# A minibinder for a Rhodobacterales MmcQ/YjbR family DNA-binding protein

Target sequence: MTEDQIIAFCDALPGAVRDHPFGPETDVWKVGDKIFALMAVGSAHVSLKCADPDYAEMLISVGRAGKAPYLPRGGWIYVDATALDDDEMTHRLQESYDTVRSHLPKRVQAELG

Starting binder: PSAAVRRLLRRLEALRDSDDLEDVDLEFMAFVASGVSPEDKRIGKEIYEKQLREQEERLREKRRRQ

Folding the sequences together gives this model.
């Protein structure tokens, strides 16, 4: 999955906002003001949250994902978008969004559609 | 301090009352991913670690009182 495809997918998620808090070198996606994806421009790697932290640790242990830098809690992984097929990459992006969304206040979730 | 470090300070200060320590981690991650200098990374790391310790302590005290 290319960086342009990742941007298009994340931008299209309900209520997703793309931000650049420290300048144009990093894309950050938020839902309900909570980050669900982070990509350094040109890296083809995305930091994403897994629904199950134990599954995240398993992926890291078998070499299917990296440990997300500076994210020691919450089941975050560092995914090479060029190493996964598009269906798996799409699933990882969607799962991260769904997980972060599920932790928002119920009133906020109802407003997202 | 540099503009990047001052921005990190402001963004972390906005999170001081948050119970979500992941937010603090994610702000620092975004700061580093922006390509800051090694000196700015060192300074930012000190700020991040200090605030994380302070927020962790507040959460521990909050849990004890509940």
């Amino acid at each position: 999955m290319t960086e342009d495809q990742i941007i298009a997918f994340c931008d299209a998620l309900p209520g997703a906002v793309r931000d650049h808090p420290f300048g144009p070198e990093t894309d950050v996606w938020k839902v309900g003001d909570k980050i669900f994806a982070l990509m350094a421009v040109g890296s083809a790697h995305v930091s994403l949250k897994c629904a199950d932290p134990d599954y995240a640790e398993m992926l890291i242990s078998v070499g299917r994902a990296g440990k997300a830098p500076y994210l020691p809690r919450g089941g975050w992984i560092y995914v090479d978008a060029t190493a996964l097929d598009d269906d798996e990459m799409t699933h990882r992006l969607q799962e991260s969004y769904d997980t972060v969304r599920s932790h928002l206040p119920k009133r906020v979730q109802a407003e997202l559609g | 301090p540099s503009a990047a470090v001052r921005r990190l300070l402001r963004r972390l200060e906005a999170l001081r009352d948050s119970d979500d320590l992941e937010d603090v981690d994610l702000e620092f991650m975004a700061f580093v991913a922006s390509g800051v200098s090694p000196e700015d990374k060192r300074i930012g790391k000190e700020i991040y670690e200090k605030q994380l310790r302070e927020q962790e302590e507040r959460l521990r005290e909050k849990r004890r009182r509940q």

All structures and effects on binding described here are computed, and none has been tested by experiment.

## Helix 3 and the ends of helix 2

Checked in silico, the binder change L52Q looks like a wash. L52, on helix 3, only grazes the target's R73, while the glutamine amide makes a hydrogen bond to it. That bond may be worth little more than the bonds to water it replaces. The starting design remains the running best.

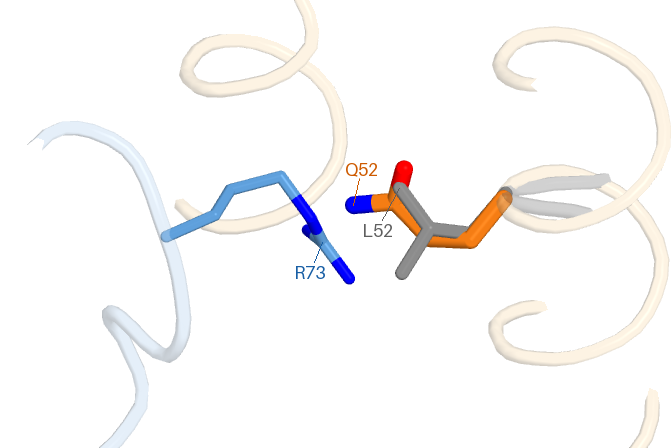
L52Q beside target R73, with the old binder laid onto the new pose; close-ups show the old side chain in gray, the new one in orange and target residues in blue. These views use one predicted model apiece and draw its polar contacts as dashes; the text follows the consensus of the predictions, so the two can differ.

For A33L, on helix 2, the predicted binding verdict is favorable. Alanine holds the target's T26 through a backbone hydrogen bond. Leucine keeps that bond and also rests against T26, L38 and A40 on the target's strands, so the gain probably comes from covering surface that a methyl group cannot reach. L33 is carried forward.

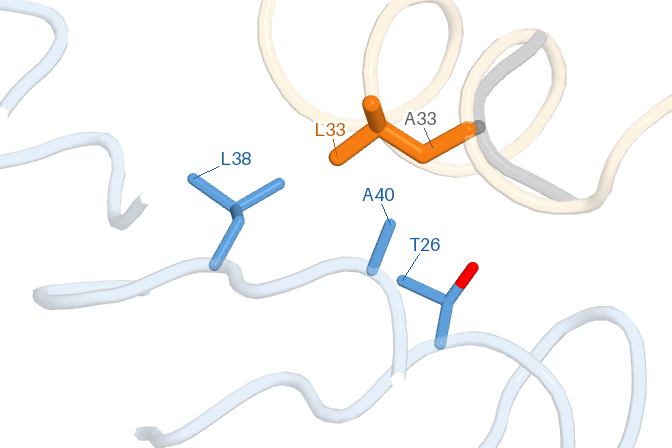
A33L with target T26, L38 and A40.

With S18Q and K41V together, the modelled interaction is badly undermined. Loop residue S18 has no lasting contact with the target, whereas K41, on helix 3, lies against the target's Y70 and hydrogen-bonds to it. Valine is short and its side chain cannot make that bond, which makes it the likelier culprit. However, the mutant cannot be placed reliably and neither change is tested alone. Both are dropped.

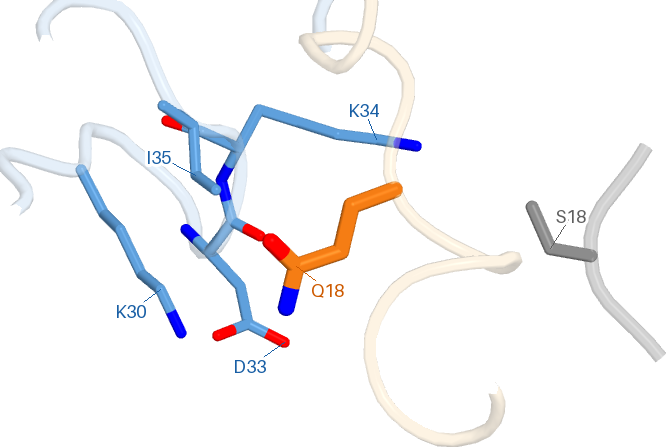
S18Q near target K30, D33, K34 and I35, with the mutant laid onto the earlier design's pose.

## Along helix 2 and the target's F22 loop

Against the running best, the L26A mutant loses heavily on predicted affinity. The binder's L26 sits among the target's I35, L71 and W76, a hydrophobic cluster well suited to leucine. With alanine there, no dependable bound arrangement emerges, suggesting that filling this site anchors helix 2. L26 stays.

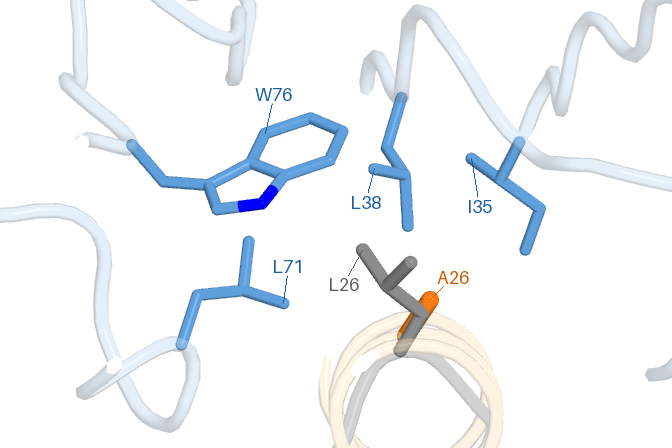
L26A with target I35, L38, L71 and W76.

The model says A4R with E27Y strengthens the interface. On helix 1, A4 hardly reaches the target's F22, but arginine hydrogen-bonds to that residue's backbone and forms a salt bridge with target E25. On helix 2, E27 only skims target F22 and I35, while tyrosine settles against both and against P21, a nonpolar patch that should suit a ring better than a carboxylate. Elsewhere, binder R11 gains a salt bridge to target D19, and binder L33 lets go of target T26. The credit cannot be divided, and both changes are kept.

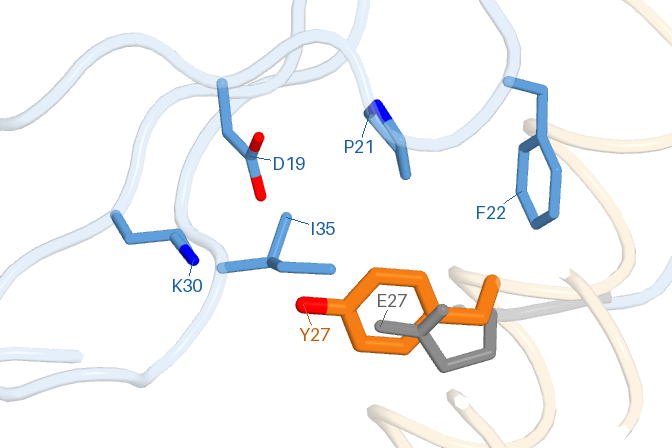
E27Y with target D19, P21, F22, K30 and I35.

Evaluated in silico, L21Y with V32F looks like a downgrade. Tyrosine keeps leucine's contact with the target's R73 and adds a backbone hydrogen bond to it, and phenylalanine meets the target's Y70 as valine does. But binder K41 loses its hydrogen bond to Y70, and binder M29 leaves target Y78. The bulkier rings may unsettle neighboring contacts, though which is responsible is unclear. Neither is kept.

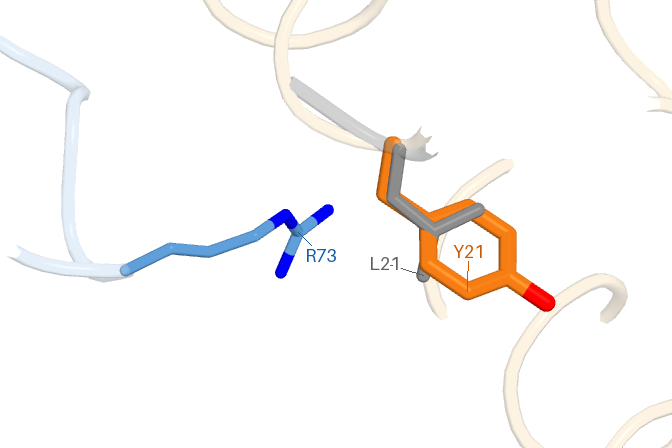
L21Y beside target R73.

Looking at D20E, E22Y, L26W and Y27D together, the computed verdict is strongly unfavorable. In the running best, D20 and E22 form salt bridges with the target's K34 and K49 respectively, while L26 and Y27 cover the hydrophobic surface around target I35. The mutant has no trustworthy pose, so its contacts are unknown. Lost charge at 22, crowding at 26 and a carboxylate facing nonpolar surface at 27 are all plausible causes. The whole set is discarded.

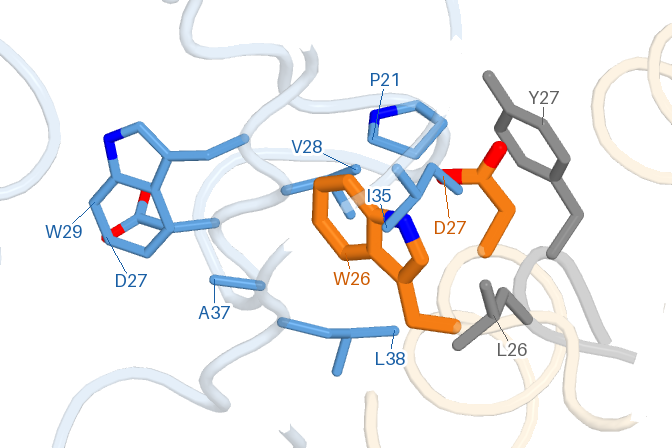
L26W and Y27D near target P21, V28, I35 and L38, with the mutant laid onto the earlier design's pose.

## Salt bridges and aromatic side chains

Due to R4K and D23S, the predicted interaction is reinforced. Lysine keeps the salt bridge to the target's E25 and leans on target F22 instead of bonding to its backbone. Serine at 23, on helix 2, gives up aspartate's salt bridge and now only brushes target K34, and binder L33 slips off target A40. These contacts do not readily explain the gain. Both changes join the running best.

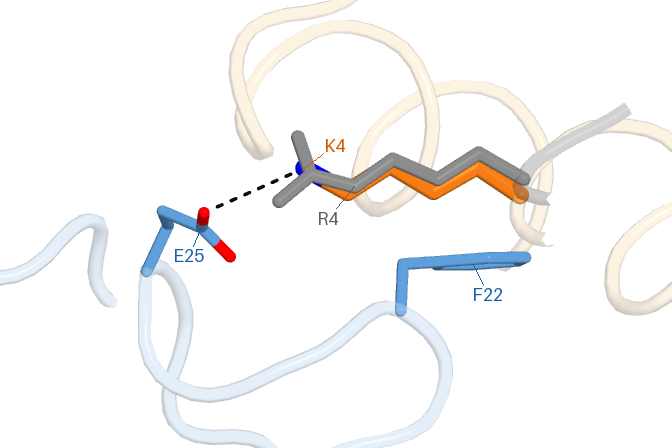
R4K with target F22 and E25.

According to the model, K4A with D20S weakens the interface. Alanine forfeits the salt bridge to the target's E25 and most of the contact with its F22. Serine, in the loop before helix 2, forfeits the bridge to target K34. Lost charge pairing is the likely cost, although the share of each change is unknown. K4 and D20 stay.

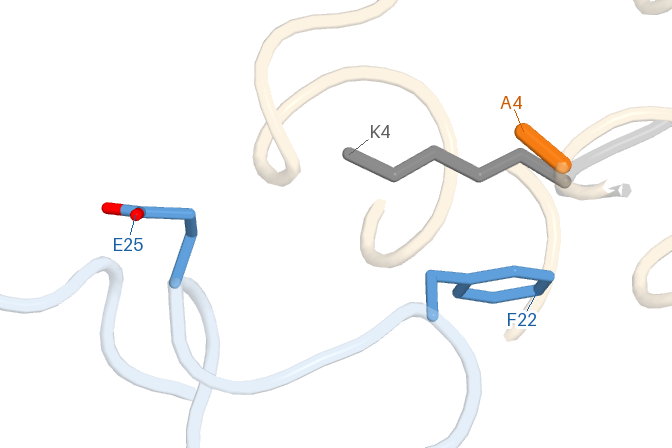
K4A with target F22 and E25.

In silico, Y48F looks like an even trade. The helix 3 tyrosine sits at the fringe of the target's Y70 and P72, and phenylalanine makes no persistent contact at all. The hydroxyl seems to contribute little here, and the running best is unchanged.

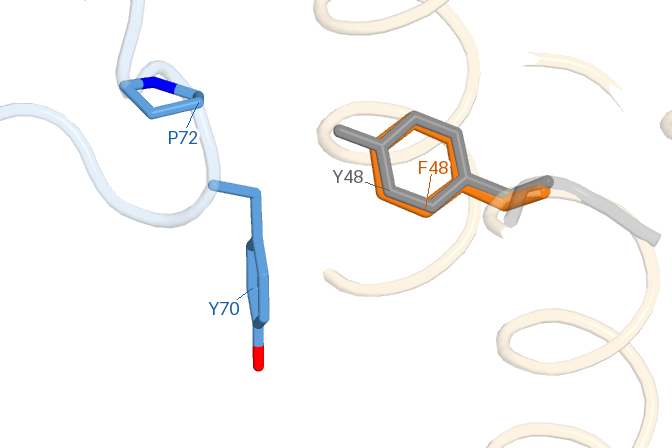
Y48F near target Y70 and P72.

For L8I with Y27A, the predicted verdict on binding is very unfavorable. Isoleucine on helix 1 touches the target's F22, as leucine does. Alanine at 27, however, abandons target P21 and I35 and scarcely reaches F22, and the salt bridge from binder R11 to target D19 disappears. Binder R11 and S34 pick up contact with F22, evidently without compensating. Loss of the tyrosine ring is the likelier cause, though it is not isolated. Both changes are rejected.

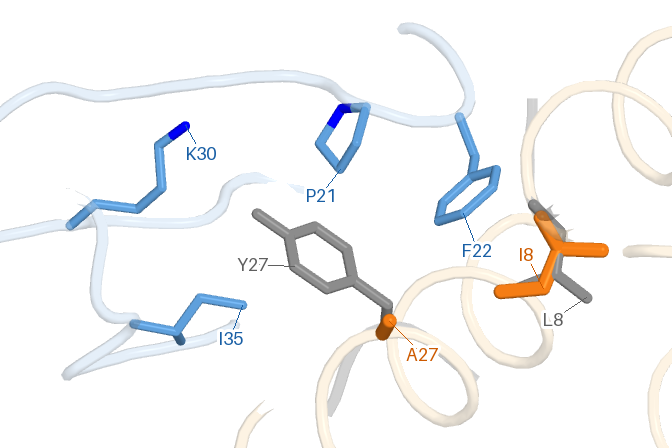
Y27A and L8I with target P21, F22, K30 and I35.

Owing to E22D, the modelled interaction is severely undermined. The binder's E22, early in helix 2, forms a salt bridge with the target's K49 and lies against its W76, accepting a hydrogen bond from it. Aspartate has the same charge but is one methylene shorter, and the mutant finds no convincing placement. This suggests that reach matters here as well as charge. E22 stays.

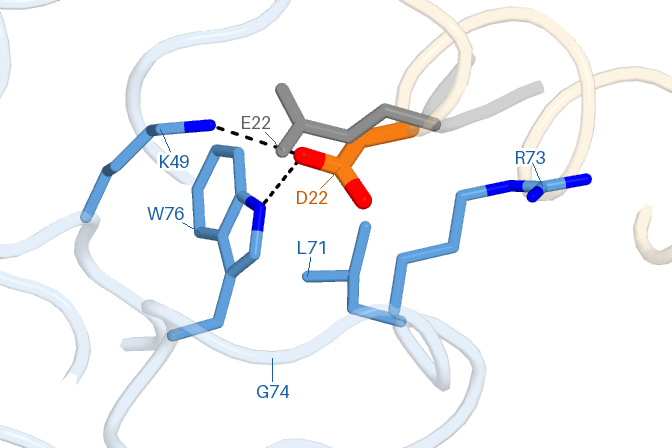
E22D with target K49, L71, R73, G74 and W76.

## Helix 2 against the target's Y70 to R73 loop

Compared with the running best, the D25V mutant wins on predicted affinity. The aspartate's salt bridge to the target's R73 gives way to valine nestled against Y70, L71 and P72 of the same loop. Nearby contacts shift, with binder L21 leaving R73 and binder L26 leaving L71. In this setting, nonpolar contact apparently outweighs the ion pair. V25 is carried forward.

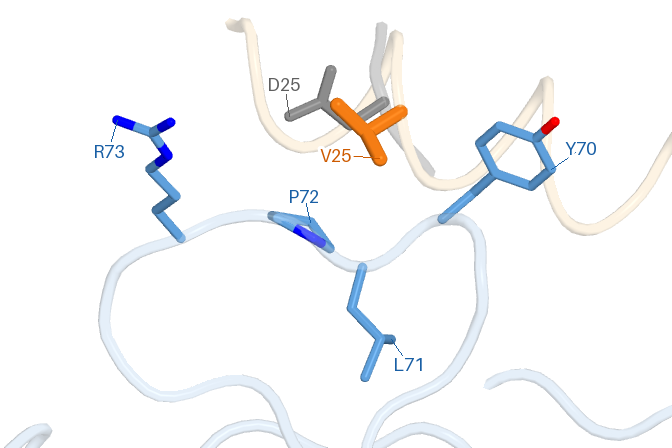
D25V with target Y70, L71, P72 and R73.

The model says L26V greatly weakens the interface. Valine still touches the target's I35 and W76 but loses P72, and binder A30 comes away from target L38. As with alanine, a smaller side chain probably underfills the site, and valine's β-branch is also less comfortable in a helix. Leucine is retained.

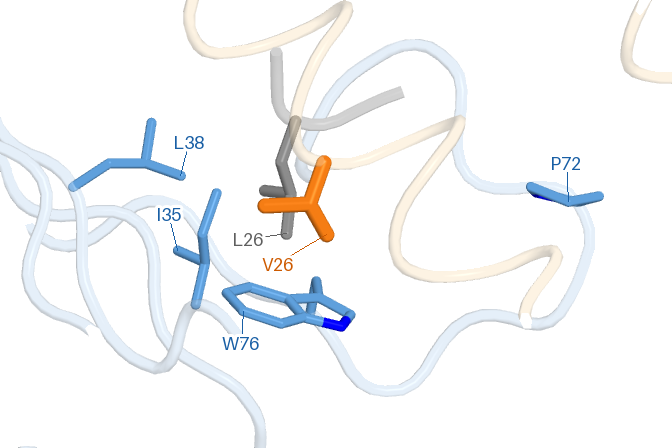
L26V with target I35, L38, P72 and W76.

Checked by computation, K4A with V25D looks like a step down. Alanine again removes the salt bridge to the target's E25. Aspartate recovers the bridge to target R73 and still touches L71, but gives up valine's contact with Y70 and P72. Both changes undo contacts from earlier gains, so either could contribute. The running best keeps K4 and V25.

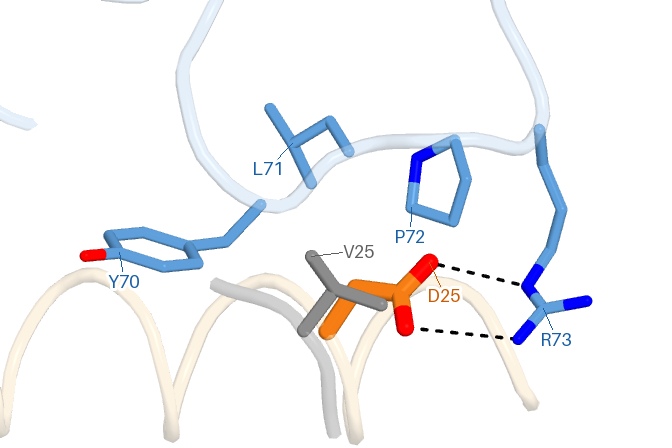
V25D with target Y70, L71, P72 and R73.

Taking V25D, M29A, Y48K and K62R together, the computed binding verdict is favorable. D25 pairs with the target's R73 and touches P72, in place of valine's broader contact with that loop. M29 spreads across target A68, Y70, L71 and Y78, whereas alanine meets only L71. Positions 48 and 62, on helix 3, have no stable target contact before or after. Binder L26 regains target L71, and binder Y27 regains target F22. Since valine is preferred at 25 when tested alone, the gain presumably depends on the other changes. A smaller residue at 29 might let helix 2 seat differently, but the contacts do not settle this. All four are kept.

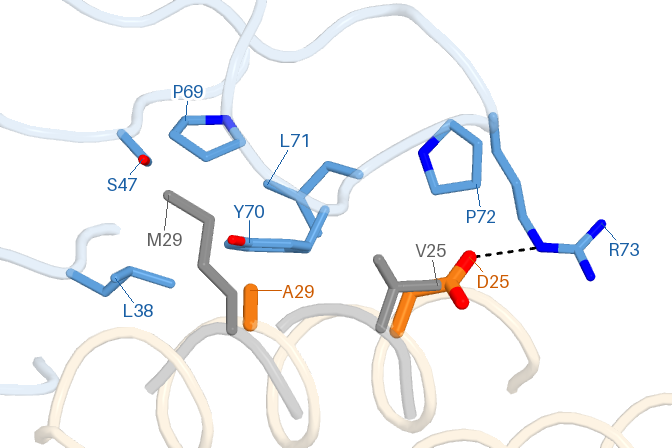
M29A and V25D with target L38, S47 and the loop from P69 to R73.

With S23M and F28I, the predicted interaction is sharply undermined. Methionine reaches the target's K34 and I35, where serine only skirts K34. F28 rests on the target's Y70, but isoleucine has no lasting contact, and binder E56 loses its salt bridge to target R73. Losing the aromatic pairing is a plausible cause, though methionine may also be at fault. Neither change is kept.

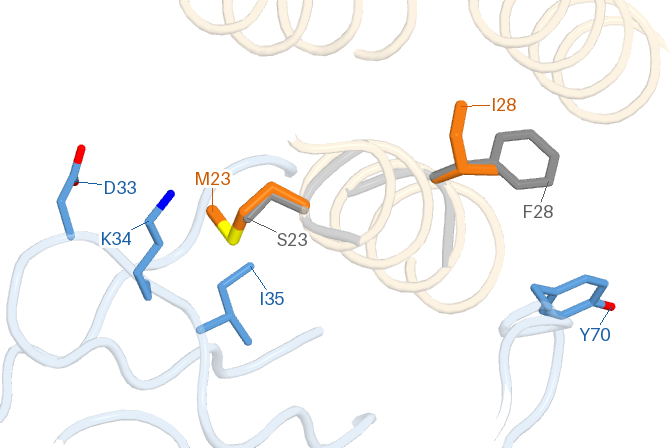
S23M and F28I with target D33, K34, I35 and Y70.

## The interface as a whole

The overall best design carries A4K, D23S, E27Y, M29A, A33L, Y48K and K62R, and is predicted to bind far better than the starting binder.

Final sequence: PSAKVRRLLRRLEALRDSDDLESVDLYFAAFVLSGVSPEDKRIGKEIKEKQLREQEERLRERRRRQ

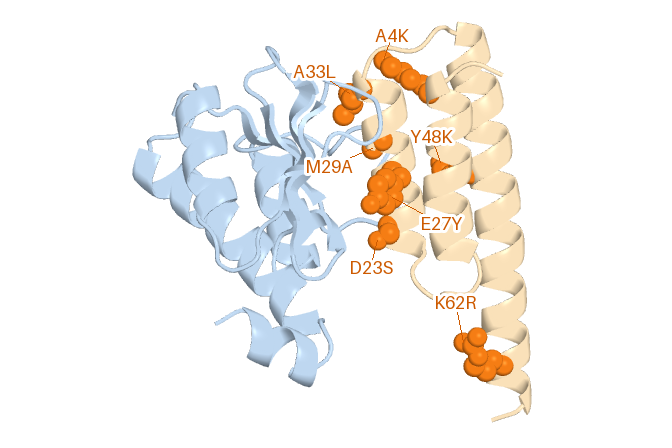
The final complex, with the target in pale blue, the binder in pale orange and side chains that differ from the start as orange spheres.

The predictions favor a binder anchored by helix 2. The clearest requirements are leucine at 26, against the target's I35, L71 and W76, and glutamate at 22, long enough to reach the target's K49 and W76. Combined changes also point to aromatic rings at 27, over target P21, F22 and I35, and at 28, against target Y70. Leucine at 33 helps when introduced, although its contacts do not persist in the final complex.

Around this core, the favored designs pair binder K4 with target E25, binder R11 with target D19 and binder D20 with target K34, and keep binder K41 next to target Y70. Position 25 can take valine for packing or aspartate for target R73. Small residues are accepted at 23 and 29, and the single changes at 48 and 52 make little difference.

The predictions argue most directly against shortening the side chains at 22 or 26, even conservatively. With less certainty, since these changes come in groups, they also disfavor removing the rings at 27 or 28, stripping the charges at 4, 20 or 41, and adding aromatic bulk at 21, 26 or 32.